# Side-chain replacements in a minibinder against a flavin reductase family protein

The target, a flavin reductase family protein: MLDRLPVETGQQVPDFRLVMRQLAAGVSVVTASTEMDRSGFTATSVISLSVEPPRLLVSINQQSSTLDLIRRSGEFSVSFLSSAQEHIAENFAGRSGLDGARRFESGSWLPMSGTGHALEGALANMGCVVEEMIERHDHVLTIGRVAWSDTRNGQPLVHWNRKFG

The starting binder, a helical design of 67 residues: SLRPYFKAYKLLNPEQKAAFEKAMNKAYIKYRKAGLTPKDAFKQAFTEAKDKVAKKNGKKTFGELIQ

In silico complex, binder last:
């Protein structure tokens, strides 16, 4: 409905990156694997989409190598990081210089084909089956049905103002 | 709970982990194609991968492999 209304020009939304720095978010790692490859990335874009049945939404850059694996396998995993796992978040965000599968060298990961990897010590691990992938601009909105999960108590890792904490 | 699976996996040395991951990925895909749910395919593949790693190392069982 609102898509027929005038939208202000981009010149009236300066400093969007500065505004988004104020969005405190829980930190996750999204992983996927195939028989030959595994990959993952740090995400602050994981959203609960529905409860019954359990679904989540994650926005993934179209250039992501992890997205390619998700397309081929139809599955992915999501790990909610604890406050003790900042270094893992940094690895999977590309801040440590590690690339590809070498990002998994930090942390203890349980290998799973098609559902990615589960992380020991994470507050939650979820195995997801892709239901829908919606291409929008430079991202793909990926909807997954949560097929199984595990949780534990602890303090979450939070991203705020370009910092993990 | 994933804890028993993490305990078992962590007892493997690096060469055994590489062999386990290869066997696990192959078996998981097989069971998914056979119609098992992701959870059941994971459980079956984990068991099969443990057995293959034990046999590759000359042991009858995974328990014998890790002591």

The site lies mostly on the target's strands. There, Leu110, Pro111, Met112, Ala118, Leu119, Val129, Ala147 and Trp148 offer nonpolar surface. The target also presents the hydroxyls of Ser113 and Thr115 and the acidic side chains of Glu35, Glu75, Glu120 and Asp150. The binder meets this mixed surface with three helices.

All structures and binding outcomes here are computed, not measured. Each mutant is built on and compared with the current lead, the best design so far, which at first is the starting binder.

## Phe6Trp and Glu21Met

Binder Phe6, in helix 1, rests against target Leu110, Ala118, Leu119 and Glu120. Binder Glu21, in helix 2, forms a salt bridge with target Arg38, hydrogen-bonds to His117 and touches Pro111. Here is what Phe6Trp and Glu21Met do to this binder: they lower its predicted affinity.

Trp6 keeps the same neighbors. Met21 lies against target Pro111 and His117 but makes neither polar bond, and binder Tyr9 loses touch with Pro111. The missing polar bonds may contribute, though either replacement could be responsible.

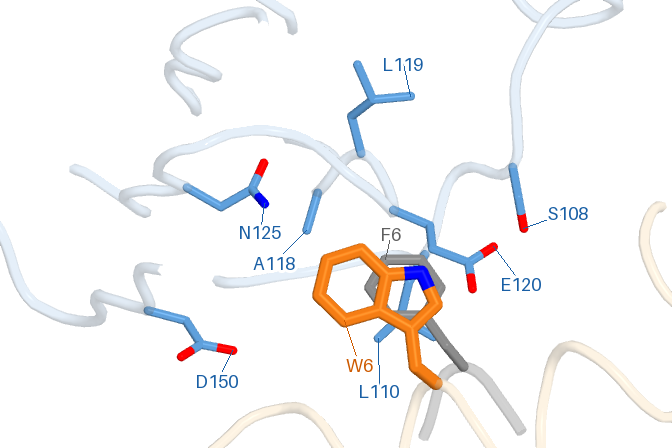
Phe6Trp, with the old side chain in gray, the new one in orange, and target residues including Leu110, Ala118, Leu119 and Glu120 in blue. Each close-up shows one of several predicted models, with close polar atoms joined by dashes; the discussion ignores those that don't recur across predictions.

## Phe20Arg and Arg32Pro

Both replacements fall in binder helix 2, where Phe20 touches target Pro111 and Arg32 forms a salt bridge with target Glu75. The bottom line on Phe20Arg with Arg32Pro: far poorer predicted binding.

The mutant cannot be placed reliably on the target, so its contacts are unknown. Proline removes a positive charge and tends to break helices, while arginine puts a charge where a nonpolar ring sat. Either could plausibly unsettle the interface.

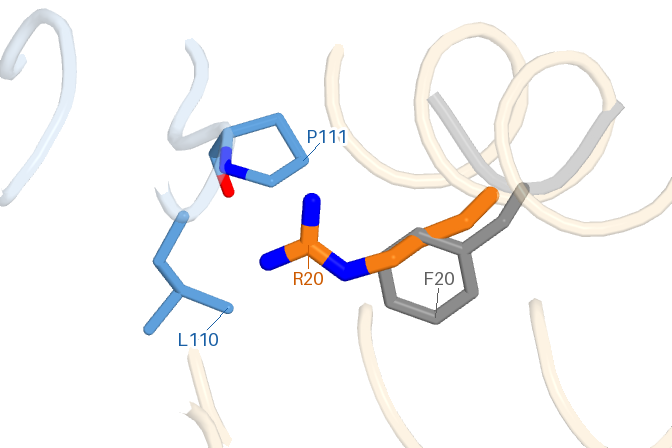
Phe20Arg near target Leu110 and Pro111, with the mutant laid onto the earlier design's pose.

## Phe6Tyr and Phe20Gln

Phe6Tyr adds a hydroxyl to the binder ring beside target Leu110 and Ala118, and Phe20Gln swaps the ring on target Pro111 for an amide. Given these replacements, the mutant is expected to fall far short of the current lead in binding.

Again, no trustworthy bound arrangement emerges. Both mutants that make binder position 20 polar fare badly, which suggests that it needs a hydrophobic side chain, although neither changes it alone.

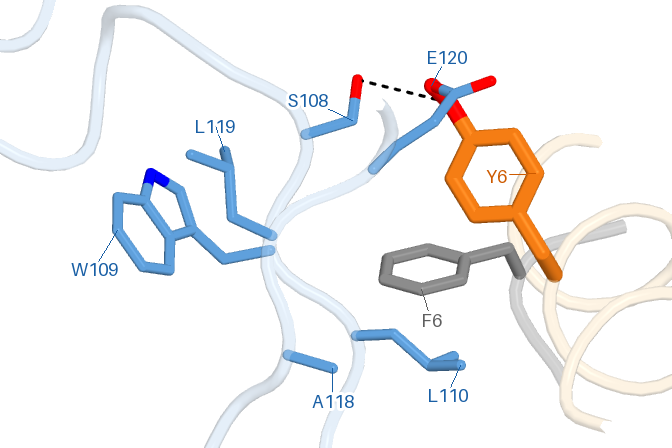
Phe6Tyr among target residues including Leu110, Ala118, Leu119 and Glu120.

## Met24Gln

Binder Met24, in helix 2, only grazes target Pro111. Carrying Met24Gln, the binder is predicted to interact with the target far more strongly than the current lead does.

Gln24 settles against target Pro111 and hydrogen-bonds to its backbone and to Ser113. Binder Asn25 also gains contact with target Glu35. Glutamine has about the reach of methionine but ends in an amide, so the likely gain is that it pairs with polar groups that methionine leaves unused. This mutant becomes the current lead.

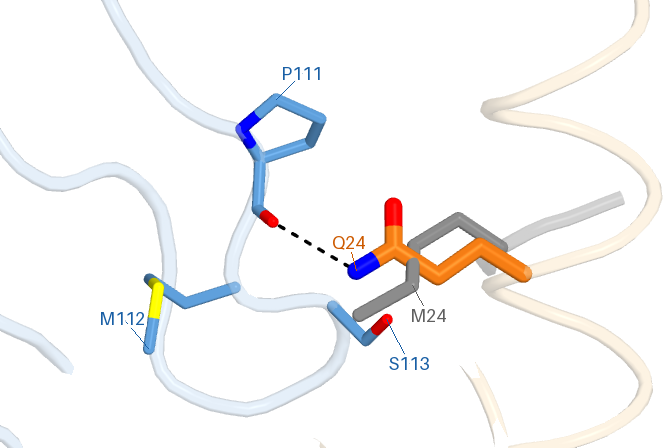
Met24Gln beside target Pro111, Met112 and Ser113.

## Phe6Trp

This time Phe6Trp comes alone, enlarging the binder ring that lies on target Leu110, Ala118, Leu119 and Glu120. In modelled binding, the mutant underperforms the current lead.

Trp6 keeps those contacts and reaches target Ser108 and Trp109 as well. Binder Glu21 gains a hydrogen bond to target His117, and binder Asn25 to the backbone of target Thr34. These additions do not explain the decline, a reminder that more contact need not mean a better fit.

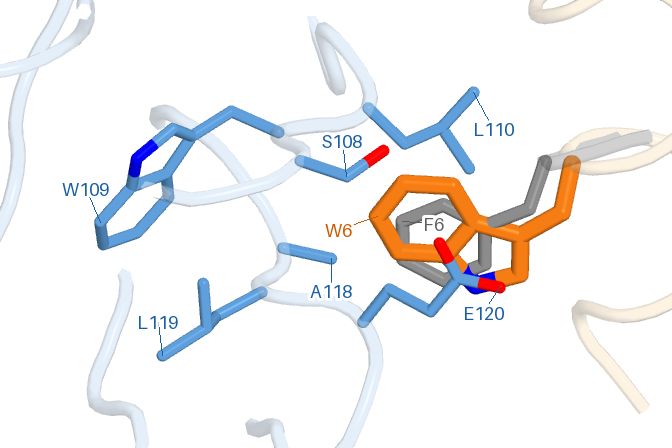
Phe6Trp with target Ser108, Trp109, Leu110, Ala118, Leu119 and Glu120.

## Lys39Gln and Lys50Tyr

In binder helix 3, Lys39 leans on target Trp148, while Lys50 makes no lasting contact with the target. The predicted effect of Lys39Gln with Lys50Tyr is that binding gets stronger.

Gln39 still leans on target Trp148, and Tyr50 finds no steady partner, so the contacts offer no clear cause. A neutral amide may suit the tryptophan's surroundings, or tyrosine may help the binder's own packing. Both replacements are carried into the current lead.

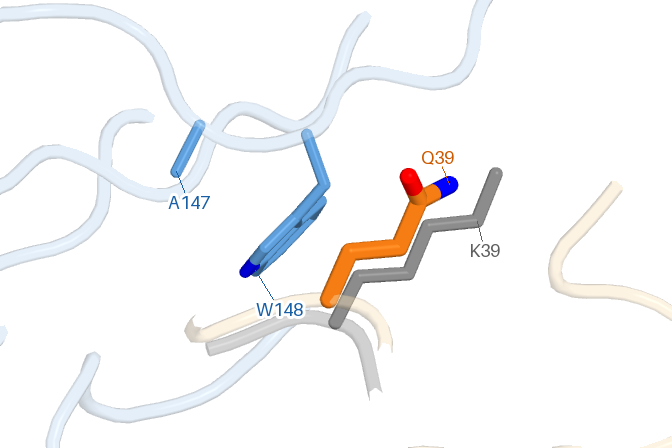
Lys39Gln beside target Ala147 and Trp148.

## Ala23Leu and Ile29Ala

In binder helix 2, Ala23 has no regular target partner and Ile29 touches target Glu35. Here is what Ala23Leu and Ile29Ala do together: they raise the predicted affinity.

Neither new side chain holds a contact with the target, but binder Tyr28 gains a hydrogen bond to target Thr115. Leucine and alanine both favor helices, so the pair may act indirectly by steadying or reseating helix 2. The credit cannot be divided, and both join the current lead.

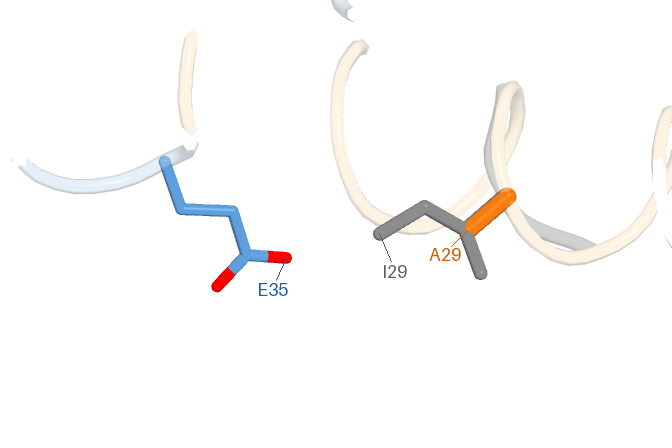
Ile29Ala beside target Glu35.

## Pro38Phe

Binder Pro38, in helix 3, nestles against target Val129 and Ala147. Given Pro38Phe, the mutant is expected to bind far less well than the current lead.

Phe38 retains only target Ala147. Binder Tyr28 loses its packing against target Glu75 and its hydrogen bond to Thr115, and binder Gln39 leaves target Trp148. The ring is probably too bulky for this spot and displaces neighboring parts of the interface.

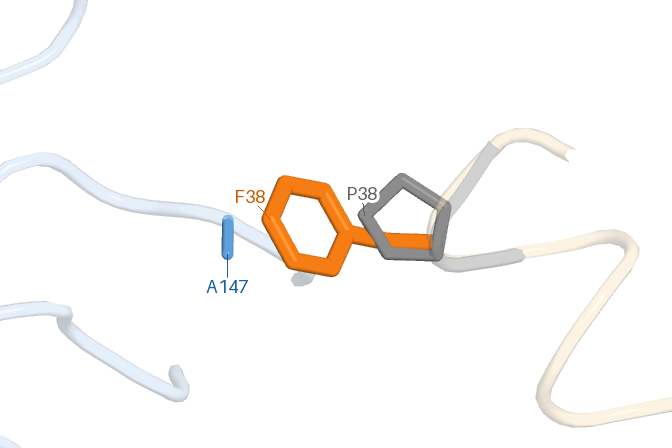
Pro38Phe near target Ala147, with the old binder laid onto the new pose.

## Gln24Leu and Tyr28Ile

Binder Gln24 hydrogen-bonds to the backbone of target Pro111. A helical turn away, Tyr28 hydrogen-bonds to target Glu75 and Thr115 and lies against Glu75, Ser113 and Gly114. Carrying Gln24Leu and Tyr28Ile, the binder forms a predicted interaction far weaker than that of the current lead.

Leu24 touches target Pro111 and Ile28 touches target Ser113, but neither side chain can hydrogen-bond. Binder Leu2 and Asn25 also lose hydrogen bonds and Tyr5 leaves target Leu110, although binder Lys10 gains packing on target Glu120. This stretch of the target appears to need polar partners, though the cost of each replacement is unknown.

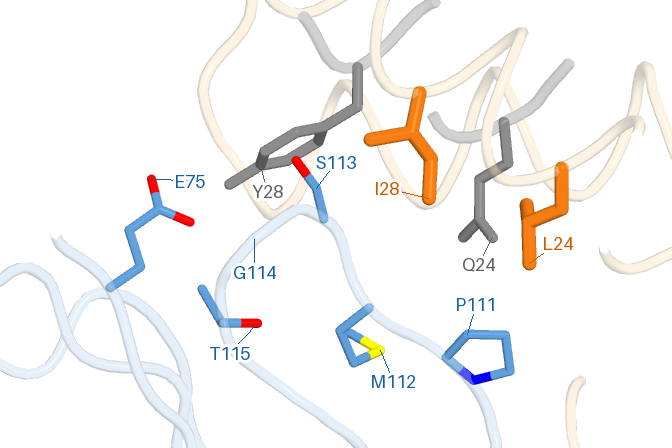
Gln24Leu and Tyr28Ile with target residues including Glu75, Pro111, Ser113 and Thr115.

## Arg32Ser

Arg32Ser shortens and neutralizes the helix 2 side chain that pairs with target Glu75. The mutant's computed binding underperforms the current lead by a wide margin.

Ser32 has no stable target contact. Binder Tyr28 loses its packing on target Glu75 and its bond to Thr115, and binder Leu2 loses its backbone hydrogen bond with target Asp150. The salt bridge probably both attracts the target and holds helix 2 in position.

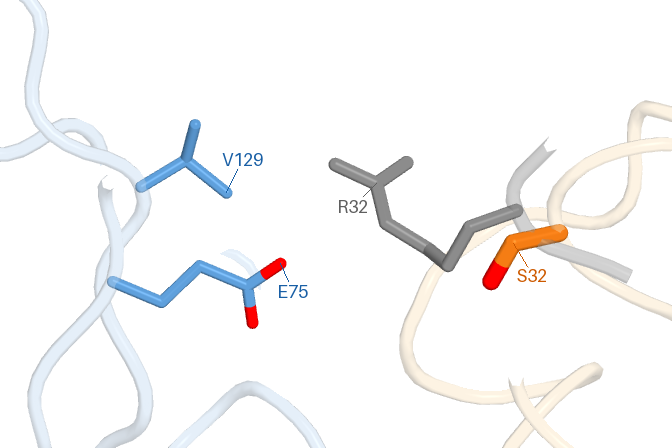
Arg32Ser near target Glu75 and Val129.

## Leu2Arg and Gln24Ile

Binder Leu2, in helix 1, touches target Asp150 and makes a backbone hydrogen bond with it, while binder Gln24 bonds to the backbone of target Pro111. The bottom line on Leu2Arg with Gln24Ile: much poorer predicted binding.

Arg2 keeps the backbone bond and lies against target Trp148, without forming a salt bridge to Asp150. Ile24 merely brushes target Pro111 and Met112, and binder Phe20 gains contact with Pro111. Losing the glutamine's hydrogen bond is a likely cause, though Arg2 may add to the cost.

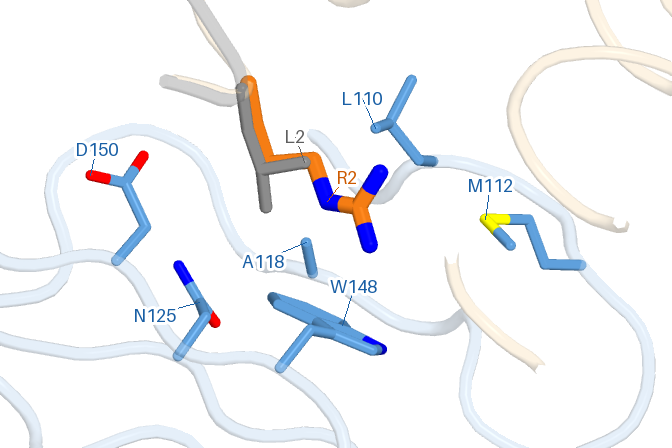
Leu2Arg among target residues including Met112, Trp148 and Asp150.

## Glu21Ser and Pro38Lys

In the current lead, Glu21 rests on target Pro111, and Pro38 on target Val129 and Ala147. The expected effect of Glu21Ser with Pro38Lys is that binding gets much weaker.

Ser21 loses steady contact with the target. Lys38 keeps target Ala147 and forms a salt bridge with Glu75, but binder Tyr28 loses its hold on that glutamate, and binder Asn25 its bond to target Ser113. Lysine may compete with tyrosine for the same partner, though the shortened residue 21 could also matter.

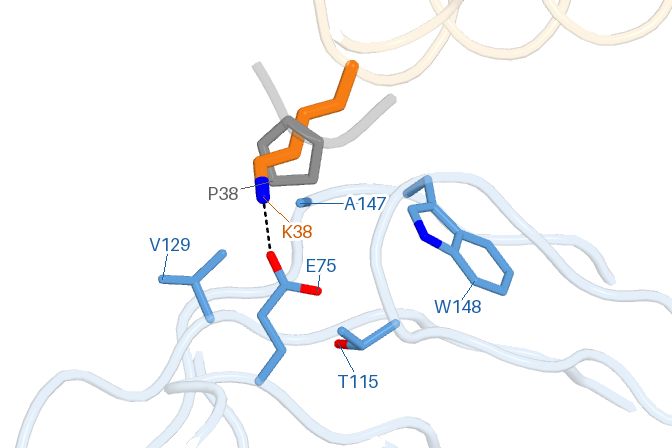
Pro38Lys with target residues including Glu75, Val129 and Ala147.

## Phe46His

Binder Phe46, in helix 3, makes only glancing contact with target Leu110. Here is what Phe46His does to this binder: it lowers the computed affinity.

His46 grazes the same target leucine, so the contacts do not account for the change. A more polar ring may be less suited to this nonpolar neighborhood or to the binder's own packing.

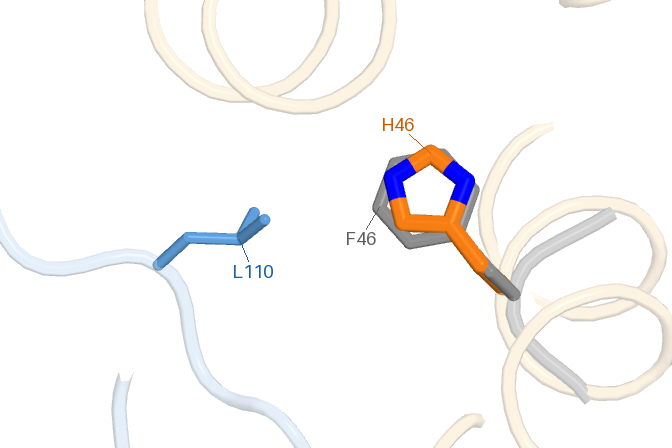
Phe46His beside target Leu110.

## Gln39Ile and Phe46Trp

Along binder helix 3, Gln39 lies against target Trp148 and Phe46 skims target Leu110. Given Gln39Ile and Phe46Trp, the mutant is expected to fall short of the current lead in binding.

Ile39 keeps its partner, and Trp46 meets target Leu110 more fully. Target Ser113 now hydrogen-bonds to binder Gln24 instead of Asn25. Nothing here clearly explains the loss, and neither replacement can be singled out.

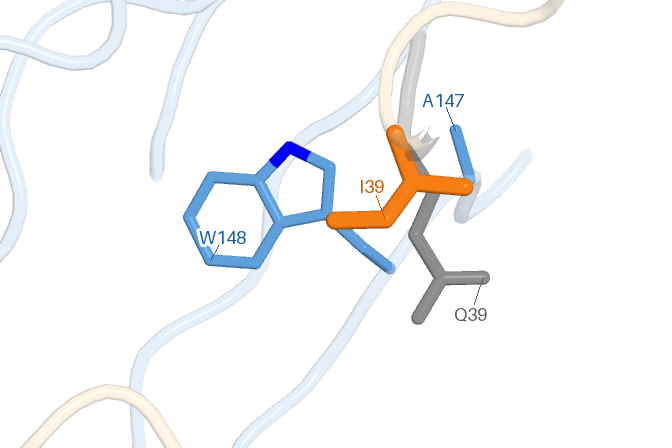
Gln39Ile beside target Ala147 and Trp148.

## Leu2His

Binder Leu2 meets target Asp150 through packing and a backbone hydrogen bond. Carrying Leu2His, the binder forms a modelled interaction weaker than that of the current lead.

His2 touches target Met112 and Trp148 and hydrogen-bonds to Asp150, but the backbone bond and the packing on Asp150 are gone. The new arrangement seems not to repay what leucine provides.

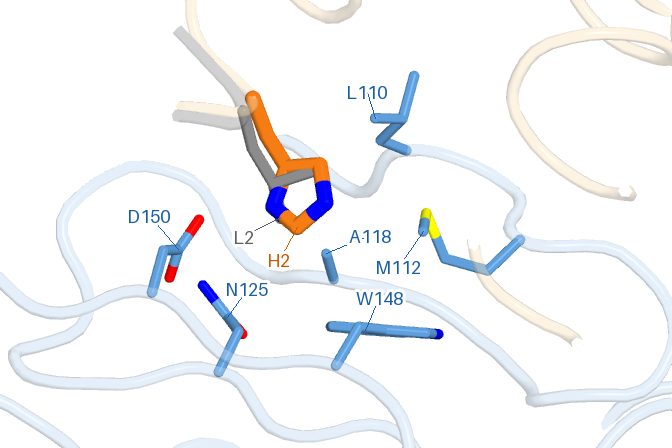
Leu2His among target residues including Met112, Trp148 and Asp150.

## Leu2Lys and Gln24Met

Leu2Lys puts a charge on the binder residue next to target Asp150, and Gln24Met restores the starting residue where glutamine bonds to target Pro111. In predicted binding, this mutant greatly underperforms the current lead.

Lys2 lies against target Met112 and Trp148 without the bond to Asp150, and Met24 scarcely reaches target Pro111. Binder Asn25 and Tyr28 lose their bonds to target Ser113 and Thr115, respectively, and binder Arg3 comes near the like charge of target Arg152. Since Met24Gln alone brings a large predicted gain, reversing it probably explains much of this loss.

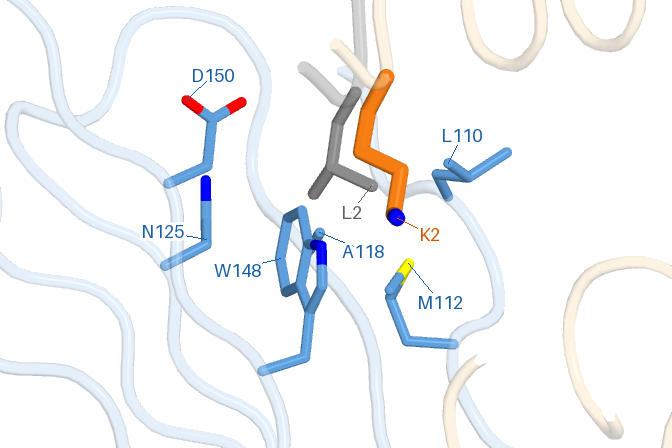
Leu2Lys among target residues including Met112, Trp148 and Asp150.

## The final design

The best design overall carries Ala23Leu, Met24Gln, Ile29Ala, Lys39Gln and Lys50Tyr. It is predicted to bind far better than the starting binder, and its interface is modelled with confidence.

Its sequence: SLRPYFKAYKLLNPEQKAAFEKLQNKAYAKYRKAGLTPQDAFKQAFTEAYDKVAKKNGKKTFGELIQ

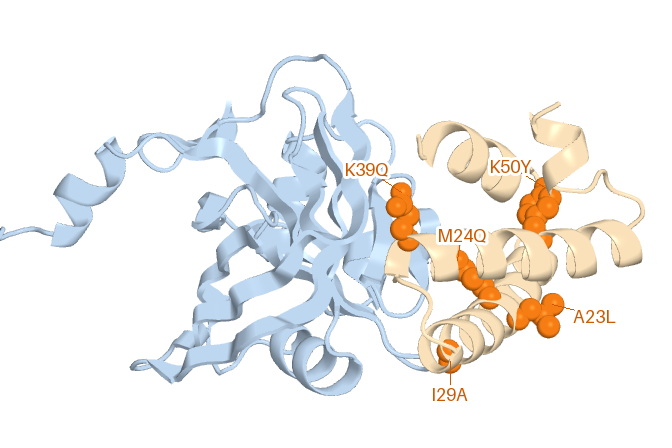
The whole final complex, with the target in pale blue, the binder in pale orange and the side chains that differ from the start as orange spheres.

## What this target wants from a binder

The predictions favor a polar face on binder helix 2. Gln24 offers an amide to the backbone of target Pro111, Asn25 bonds to target Ser113, Tyr28 bonds to target Glu75 and Thr115, and Arg32 brings a long, positive side chain to that same glutamate. The evidence is clearest for Gln24 and Arg32, each isolated by a single replacement.

Around that face, they favor fitted, mostly nonpolar packing. Binder Tyr5, Phe6 and Tyr9 gather on target Leu110, Phe42 covers target Met112, compact Pro38 meets target Val129 and Ala147, and neutral Gln39 rests on target Trp148. Binder Leu2 and Lys10 tie helix 1 to target Asp150 and Glu120, respectively. Phenylalanine also seems worth keeping at binder positions 20 and 46, despite little direct contact.

The predictions argue against tryptophan at binder position 6, histidine at 2 or 46, bulk at 38 and losing the arginine at 32. They also disfavor nonpolar side chains at 24 and, on the weaker evidence of paired replacements, isoleucine at 28, polar residues at 20 and positive charge at 2. A new contact is best avoided when it displaces the hydrogen bonds along helix 2.